Designing a minibinder against a Blastopirellula methyltransferase type 11 domain-containing protein

Target sequence: MDSMIDVSDVDFIDYGCKFGGSFSIGHQLGGKSGLGFDIRPEVVEEAVRRGHRAVVGDARELAIPDKSVRFSIMSHFLEHLPDLTSVEQAIATALRVSTDGIYLRGPMFDDEYLAQYGLKTYWSDWTGHPCHVTDKQVESILTKLGVEPSSYRIRWVRRIRNSGSRTIHPLDSPKDQQYYNAKLHPPKPRVAFTRKLYREWICIVALNNDPRLFSELYPGNLFLRTLAKCGYDL

Starting binder: HVYTDEEMEAKRQAELYKLYQQLMPAKRKLLKKLAAGEITQAQYDAQFMAAADDLNEDWENFLTELSDEQAEAKANQ

Backbone model:
């Protein structure tokens, strides 16, 4: 018989916690104590060495009671799942266990748009990204799971201005390359994009209807973050 | 004069509200343009953030000046 994980002293769960770098998001949302999960034992060991509370586990199968933590944090986690069914299961788990809010963050997958110019982002063919889940698909999942549109907001961050960005590769670059380097990679066509592109999306669901949670959509603007934390309608 | 914690918070809240009152007319104007099809969503986002960035400079300058004023008052106690 599987035991429920004791989270009575836990404010937030960090899914796919790696070395604990996204615990700061839980603290910025107002949580005091976090619990991280990662399926890789060596990653959990390093997170613990860095002072974070973390355990080995599969975030899709957590034996955590309903409404037992304030926040669930999934930062650069969903794209590591095998398919959209798994993504839906993870989001449903976050909705089940959290009382106050959910923070989701992932890379933009503009695969079709970029491919028409012979381009890709380096994370699009990254071996560890089997699921190219988009912010629109996350929105569809939230709708399917009964989340009201007024309770969540999505923002795109880290603008990609043109194909000169080091994050953009020609399609014939090898897989699993990070930054483009003209000395190492095939020639890259110069393209002025017809729309704005971004590296990442952030989605926050305010389950307790507290608009102050949306302050974390503005990581580079202290004024807007302060307004949101004070309950102003942005 | 050395401000109490309550006075410091009141000053921060007053300034925050003042800057918010400058932001919201600009936001409403942008929302009207968006609804009328005069700008795209991308143009709205960029122009809203430009206005917010200008006010963020004012906000950060205010916080620095308030902090410096309090530190000077404490040093002269």
């Amino acid at each position: 018989m599987d035991s429920m994980i004791d989270v009575s002293d836990v404010d937030f769960i960090d899914y796919g916690c790696k070395f604990g770098g996204s615990f700061s998001i839980g603290h910025q949302l107002g949580g005091k104590s976090g619990l991280g999960f990662d399926i890789r034992p060596e990653v959990v060991e390093e997170a613990v060495r860095r002072g974070h509370r973390a355990v080995v586990g599969d975030a899709r199968e957590l034996a955590i009671p309903d409404k037992s933590v304030r926040f669930s944090i999934m930062s650069h986690f969903l794209e590591h799942l095998p398919d959209l069914t798994s993504v839906e299961q993870a989001i449903a788990t976050a909705l089940r266990v959290s009382t106050d809010g959910i923070y989701l963050r992932g890379p933009m997958f503009d695969d079709e748009y970029l491919a028409q110019y012979g381009l890709k982002t380096y994370w699009s063919d990254w071996t560890g990204h089997p699921c190219h889940v988009t912010d629109k698909q996350v929105e569809s999942i939230l709708t399917k799971l009964g989340v009201e549109p007024s309770s969540y907001r999505i923002r795109w961050v880290r603008r990609i201005r043109n194909s000169g960005s080091r994050t953009i590769h020609p399609l014939d670059s090898p897989k699993d390359q990070q930054y483009y380097n003209a000395k190492l990679h095939p020639p890259k066509p110069r393209v002025a994009f017809t729309r704005k592109l971004y590296r990442e999306w952030i989605c926050i669901v305010a389950l307790n209807n507290d608009p102050r949670l949306f302050s974390e959509l503005y990581p580079g603007n202290l004024f807007l973050r302060t307004l949101a934390k004070c309950g102003y309608d942005l | 004069h050395v401000y109490t914690d309550e006075e410091m918070e009141a000053k921060r809240q007053a300034e925050l509200y003042k800057l918010y009152q400058q932001l919201m007319p600009a936001k409403r104007k942008l929302l009207k343009k968006l609804a009328a099809g005069e700008i795209t969503q991308a143009q709205y986002d960029a122009q809203f953030m430009a206005a917010a960035d200008d006010l963020n400079e004012d906000w950060e300058n205010f916080l620095t000046e308030l902090s410096d004023e309090q530190a000077e008052a404490k040093a002269n106690q």

All structures and binding changes here were computed, not measured, and reflect how a model judged each variant's interface.

1. The starting binder was the first template, the design against which a variant was compared. It received arginine in place of Tyr20, alanine in place of Leu23 and methionine in place of Asn56. Tyr20 had packed against the target's Leu227 and Tyr232, Leu23 had only grazed the target, and Asn56 had hydrogen-bonded to the backbone of Leu222 and Phe223. Relative to the template, the predicted interaction was much weaker. No reliable pose emerged. Methionine's side chain cannot reproduce asparagine's hydrogen bonds, a plausible cause, though the other replacements may have contributed.

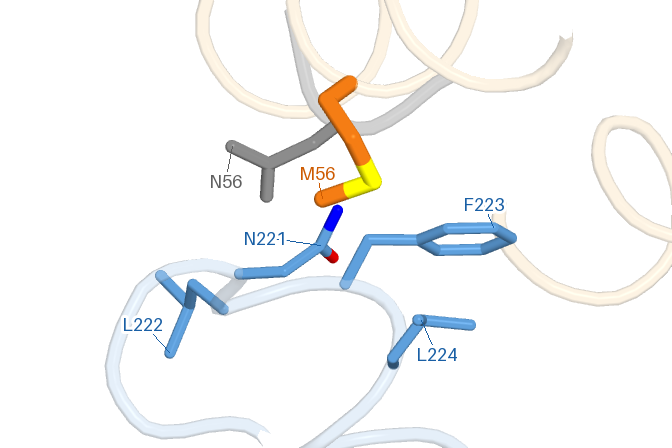
Methionine (orange) in place of Asn56 (gray), laid onto the template's pose, with target residues Asn221 to Leu224 in blue. Here and below, any dashes link polar atoms that lie close in one sampled model; the text follows the consensus of the predictions, so the two can differ.

2. This variant had serine in place of Tyr20, arginine in place of Leu23 and glutamate in place of Met49, which had rested on the target's Leu224. It was predicted to preserve affinity, and the template stayed. Ser20 kept Tyr232 but lost Leu227, and Glu49 made no lasting contact. Arg23, however, lay against Phe223, Leu227 and Leu234 and hydrogen-bonded to the backbone of Asp233 and Leu234, while the binder's Asp54 and Glu57 gained salt bridges to Arg159. Gains may have offset losses.

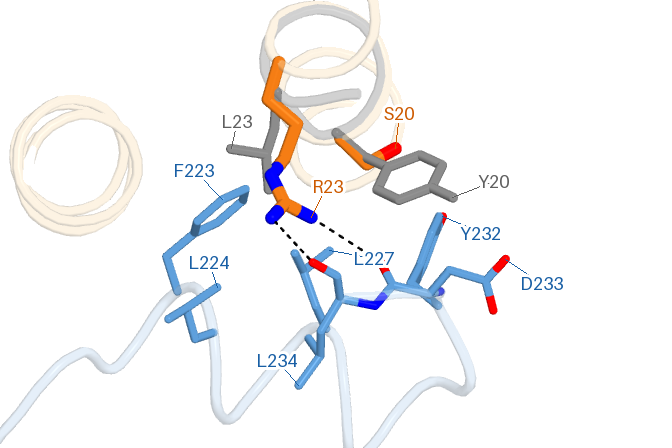
Arginine in place of Leu23 and serine in place of Tyr20, near the target's Phe223, Leu227, Tyr232 and Leu234.

3. Isoleucine went in place of both Met49, the neighbor of the target's Leu224, and Asn56, which had bonded to the target's backbone. The sequence was predicted to bind far more loosely and was dropped. The model could not place it with confidence. Isoleucine has no polar side-chain atoms, and its branching near the backbone may have fitted poorly at position 56.

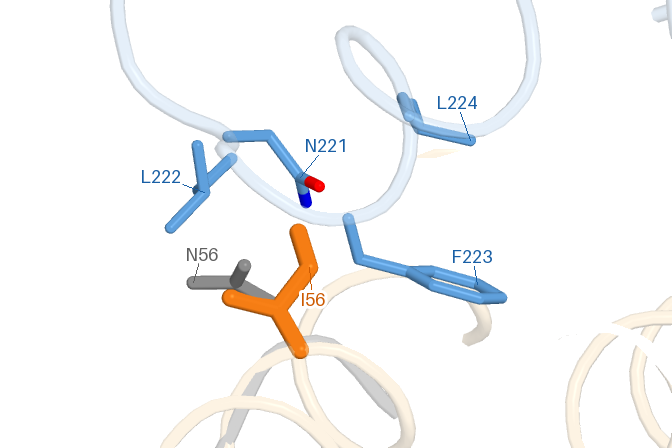
Isoleucine in place of Asn56, laid onto the template's pose beside the target's Asn221 to Leu224.

4. The binder was changed by methionine in place of Tyr20, lysine in place of Leu23 and isoleucine in place of Asn56, positions that had all faced the target's helix around Phe223 and Leu227. What followed was a large predicted impairment, and the template stood. Again the pose was uncertain. Losing Asn56 was common to every such case so far, which implicated it without isolating it.

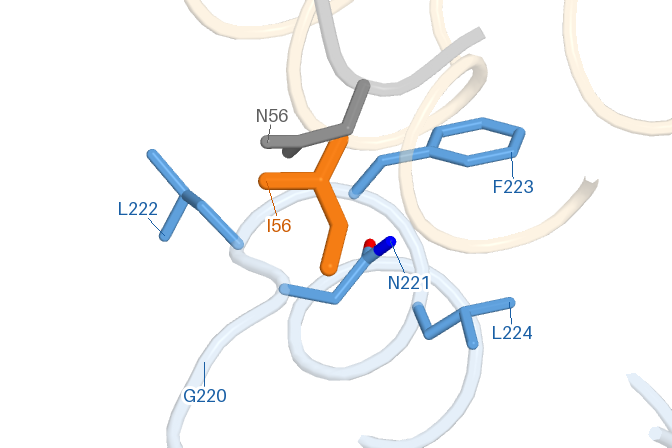
Isoleucine in place of Asn56, laid onto the template's pose near the target's Gly220 to Leu224.

5. This variant carried glutamate in place of Asp54 and aspartate in place of Glu57, both on the binder's second helix and neither in steady contact with the target. The predicted interaction became much stronger, and this became the template. Glu54 formed salt bridges with the target's Arg159, Arg161 and Lys196, while Asp57 packed against Arg158 and Arg159 and hydrogen-bonded to their backbone. Farther along, the binder's Asn61, Thr64 and Glu65 gained contacts too. Charge was unchanged, so reach probably mattered: a longer acid could meet the basic side chains, and a shorter one could nestle against the loop's backbone.

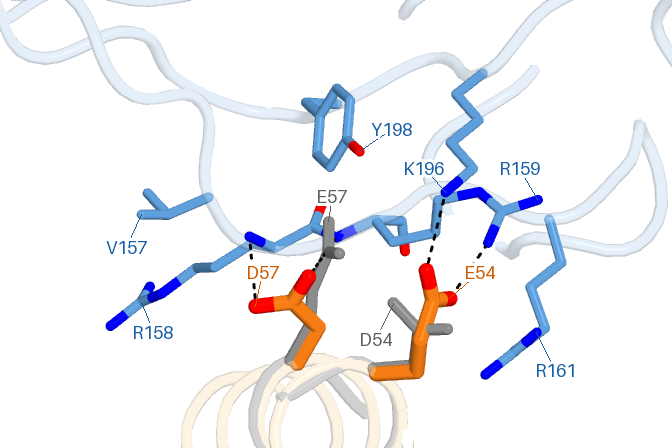
Aspartate in place of Glu57 and glutamate in place of Asp54, with the target's Arg158, Arg159, Arg161 and Lys196.

6. The new template received proline in place of Asp53, serine in place of Asn61 and aspartate in place of Glu65. Asp53 had hydrogen-bonded to the target's Asn221, Asn61 had engaged Arg158 and Arg159, and Glu65 had met Arg166 and Tyr179. The variant was predicted to lower affinity sharply and was discarded. Pro53 now touched Tyr218, Ser61 and Asp65 contacted Arg161, and Glu54 lost its bridges to Arg159 and Arg161. Proline lacks the backbone hydrogen a helix needs, so distortion could explain this shifted register.

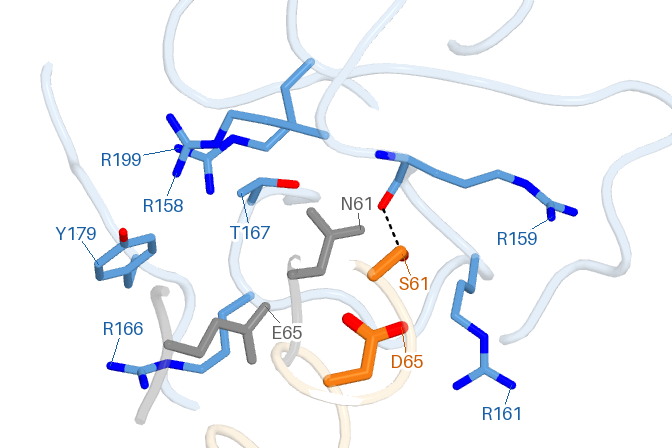
Serine in place of Asn61 and aspartate in place of Glu65, near the target's Arg158, Arg159, Arg161 and Arg166.

7. Here the replacements were tyrosine in place of Lys27, isoleucine in place of Thr64 and valine in place of Asp68. Lys27 had hydrogen-bonded to the backbone of the target's terminal Leu234, Thr64 to Arg158, and Asp68 to Gln178 and Tyr179. The sequence was expected to bind much more loosely and was not kept. The new residues still lay against Leu234, Arg158 and Tyr179, respectively, but the hydrogen bonds were gone. Packing alone apparently could not satisfy these polar sites.

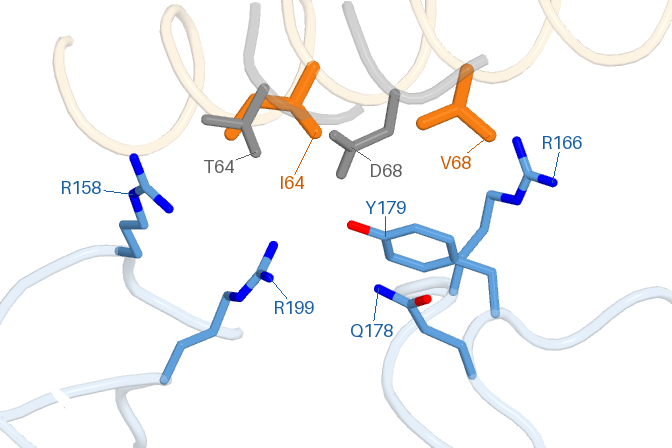
Valine in place of Asp68 and isoleucine in place of Thr64, near the target's Arg158, Gln178 and Tyr179.

8. The binder took serine in place of Leu16, glutamine in place of Asp58 and histidine in place of Leu63. Leu16 had nestled among the target's Phe223, Thr226, Leu227, Cys230 and Tyr232, Asp58 had formed a salt bridge with Arg161, and Leu63 had brushed Leu222. Predicted binding was greatly impaired, so the template remained. Ser16 and Gln58 hardly reached their partners, His63 made no steady contact, and Asp57 let go of Arg158. Despite new salt bridges farther along the second helix, an underfilled hydrophobic site and a lost charge were likely costly.

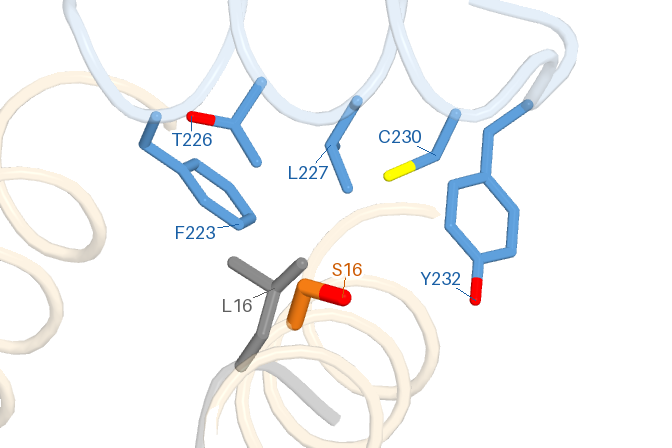
Serine in place of Leu16, facing the target's Phe223, Thr226, Leu227, Cys230 and Tyr232.

9. This variant combined threonine in place of Leu16, methionine in place of Asn56 and glutamine in place of Asp57. Leu16 had filled the hydrophobic site, while Asn56 and Asp57 had bonded to the target's backbone at Leu222–Phe223 and Arg158–Arg159, respectively. Relative to the template, the modelled interaction was far weaker, and the variant was set aside. It had no trustworthy pose, and any of these disturbed anchors could have been responsible.

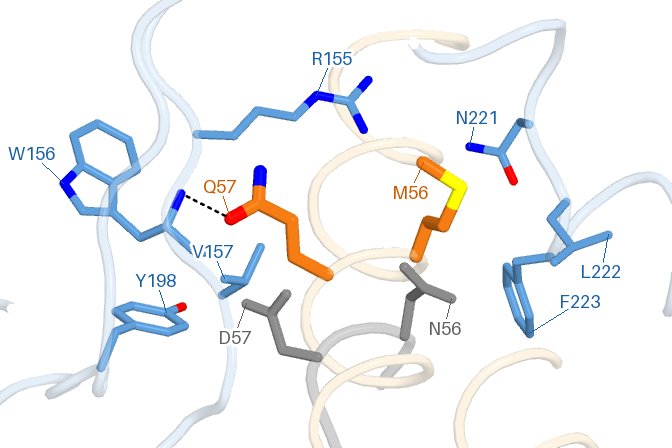
Methionine in place of Asn56 and glutamine in place of Asp57, near the target's Val157, Tyr198, Leu222 and Phe223.

10. Arginine went in place of Tyr20, and glutamate in place of Asp68. In this template, Tyr20 had both packed on the target's Leu227 and Tyr232 and hydrogen-bonded to the Asp233 backbone, while Asp68 had bonded to Gln178 and Tyr179. The variant was predicted to be strongly affinity-lowering and was dropped. Arg20 kept the packing but lost Asp233, and Glu68 kept Tyr179 but lost Gln178. Those missing bonds may have mattered, as might added positive charge facing an arginine-rich surface.

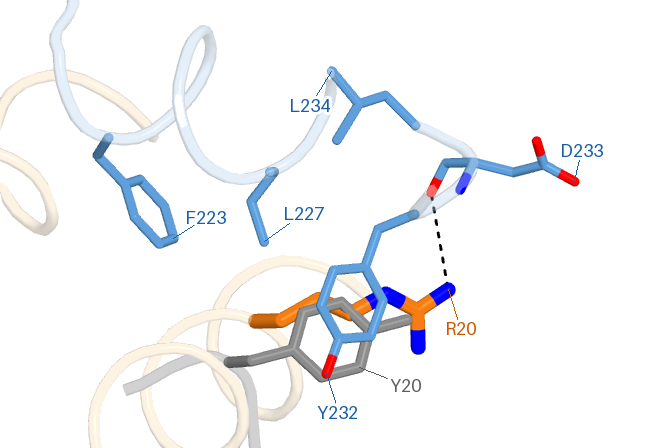
Arginine in place of Tyr20, beside the target's Leu227, Tyr232 and Asp233.

11. This variant had glutamine in place of Met49, asparagine in place of Asp53 and glutamine in place of Glu60. The old residues had, respectively, packed on the target's Leu224, hydrogen-bonded to Asn221 and formed a salt bridge with Arg158. The sequence was predicted to bind more tightly and became the template. Gln49 only skimmed the target, Asn53 kept the Asn221 bond, and Gln60 lay against Arg158, bonding to it through its own backbone. The binder's Glu65 gained a salt bridge to Arg199. Neutral amides may have let the crowded acidic helix seat better, but no single replacement could be credited.

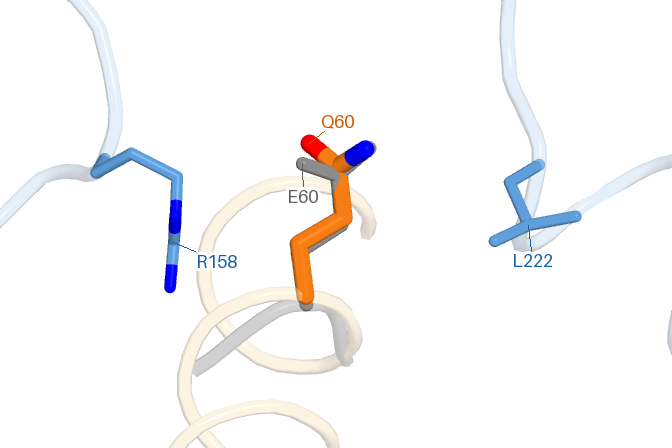
Glutamine in place of Glu60, with the target's Arg158 and Leu222.

12. The binder was changed by histidine in place of Tyr20, serine in place of Lys27 and glutamate in place of Asp57. These had hydrogen-bonded to the target's backbone at Asp233, Leu234 and Arg158–Arg159, respectively. A large predicted impairment followed, leaving the template as it was. His20 kept tyrosine's contacts, and Glu57 kept the backbone bonds but no longer packed on Arg158. Ser27 seemed too short to bond to Leu234, and the binder's Tyr17 slipped off Tyr232. These modest losses only partly explained so large a drop.

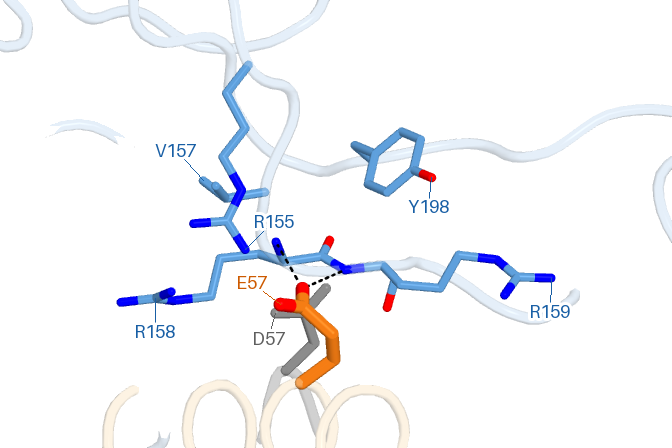
Glutamate in place of Asp57, near the target's Val157, Arg158 and Arg159.

13. The replacements were glutamate in place of Asp57, aspartate in place of Asn61 and alanine in place of Thr64, all at positions that had hydrogen-bonded to the target's Arg158 or its backbone. The predicted interaction became much weaker, and the template was retained. Asp61 formed a salt bridge with Arg158 but lost the Arg159 backbone bond, Glu57 and Ala64 made only glancing contact, and Gln60 stopped packing on Arg158. Charge attraction apparently could not substitute for a fitted hydrogen-bond network.

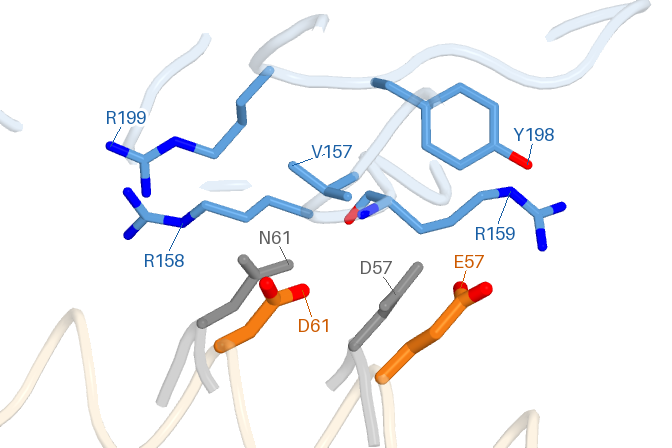
Glutamate in place of Asp57 and aspartate in place of Asn61, near the target's Arg158, Arg159 and Tyr198.

14. This variant had alanine in place of Gln60, tyrosine in place of Asn61 and tryptophan in place of Thr64, all former partners of the target's Arg158. It was predicted to lower affinity greatly and was discarded. Ala60 lost contact, Tyr61 merely leaned on Arg158, and Trp64 reached the target's Gly21 and Ser24. The binder's Asp57 left the Arg158–Arg159 backbone for Arg155. The bulky rings probably pushed the helix off its seat.

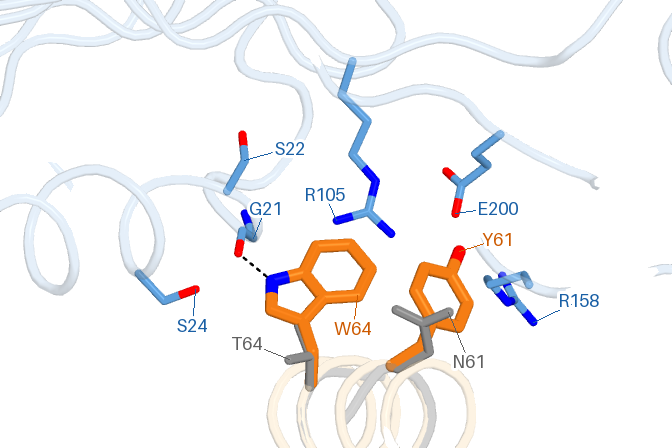
Tryptophan in place of Thr64 and tyrosine in place of Asn61, with the target's Gly21, Ser24 and Arg158.

15. Lysine went in place of both Gln21, on the binder's first helix, and Glu38, in its loop. Neither had steadily touched the target. The sequence was predicted to bind with about the same tightness, and the template stayed. Both lysines remained clear of the target, which probably explained the tolerance, although the binder's Glu65 lost its bridge to Arg199.

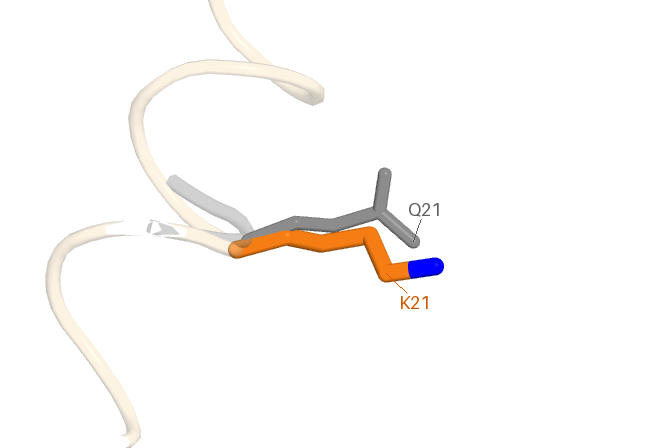
Lysine in place of Gln21, with no target residue close enough to be drawn.

The best design was variant 11, which carried Glu54 and Asp57 from variant 5 along with Gln49, Asn53 and Gln60. Its interface was confidently modelled, and its predicted binding was far stronger than the starting binder's.

Final binder: HVYTDEEMEAKRQAELYKLYQQLMPAKRKLLKKLAAGEITQAQYDAQFQAAANELNDDWQNFLTELSDEQAEAKANQ

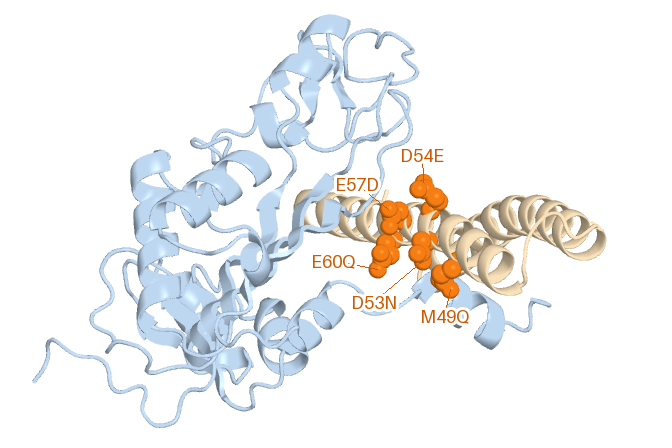
The whole final complex, with the target pale blue, the binder pale orange and side chains that differ from the start as orange spheres.

The predictions favored a binder that covered both a hydrophobic patch and a basic loop, though replacements always came in groups, so individual roles remain inferences. The target's Phe223, Leu224, Leu227 and Tyr232 suited large nonpolar or aromatic side chains, supplied by the binder's Leu16, Tyr17, Leu19, Tyr20, Phe48, Leu55 and Trp59. Beside them, Asn56 bonded to exposed backbone, Asn53 to Asn221, and Lys27 to the target's chain end.

Around the target's Arg158, Arg159 and Arg161, the predictions favored acids of particular lengths, glutamate at binder position 54 and aspartate at 57 and 58, followed by the neutral polar Gln60, Asn61 and Thr64, and by Asp68 for Gln178 and Tyr179. They disfavored variants with a nonpolar residue at 56, a small one at 16, a longer one at 57, proline within the second helix, or bulky rings at 61 and 64.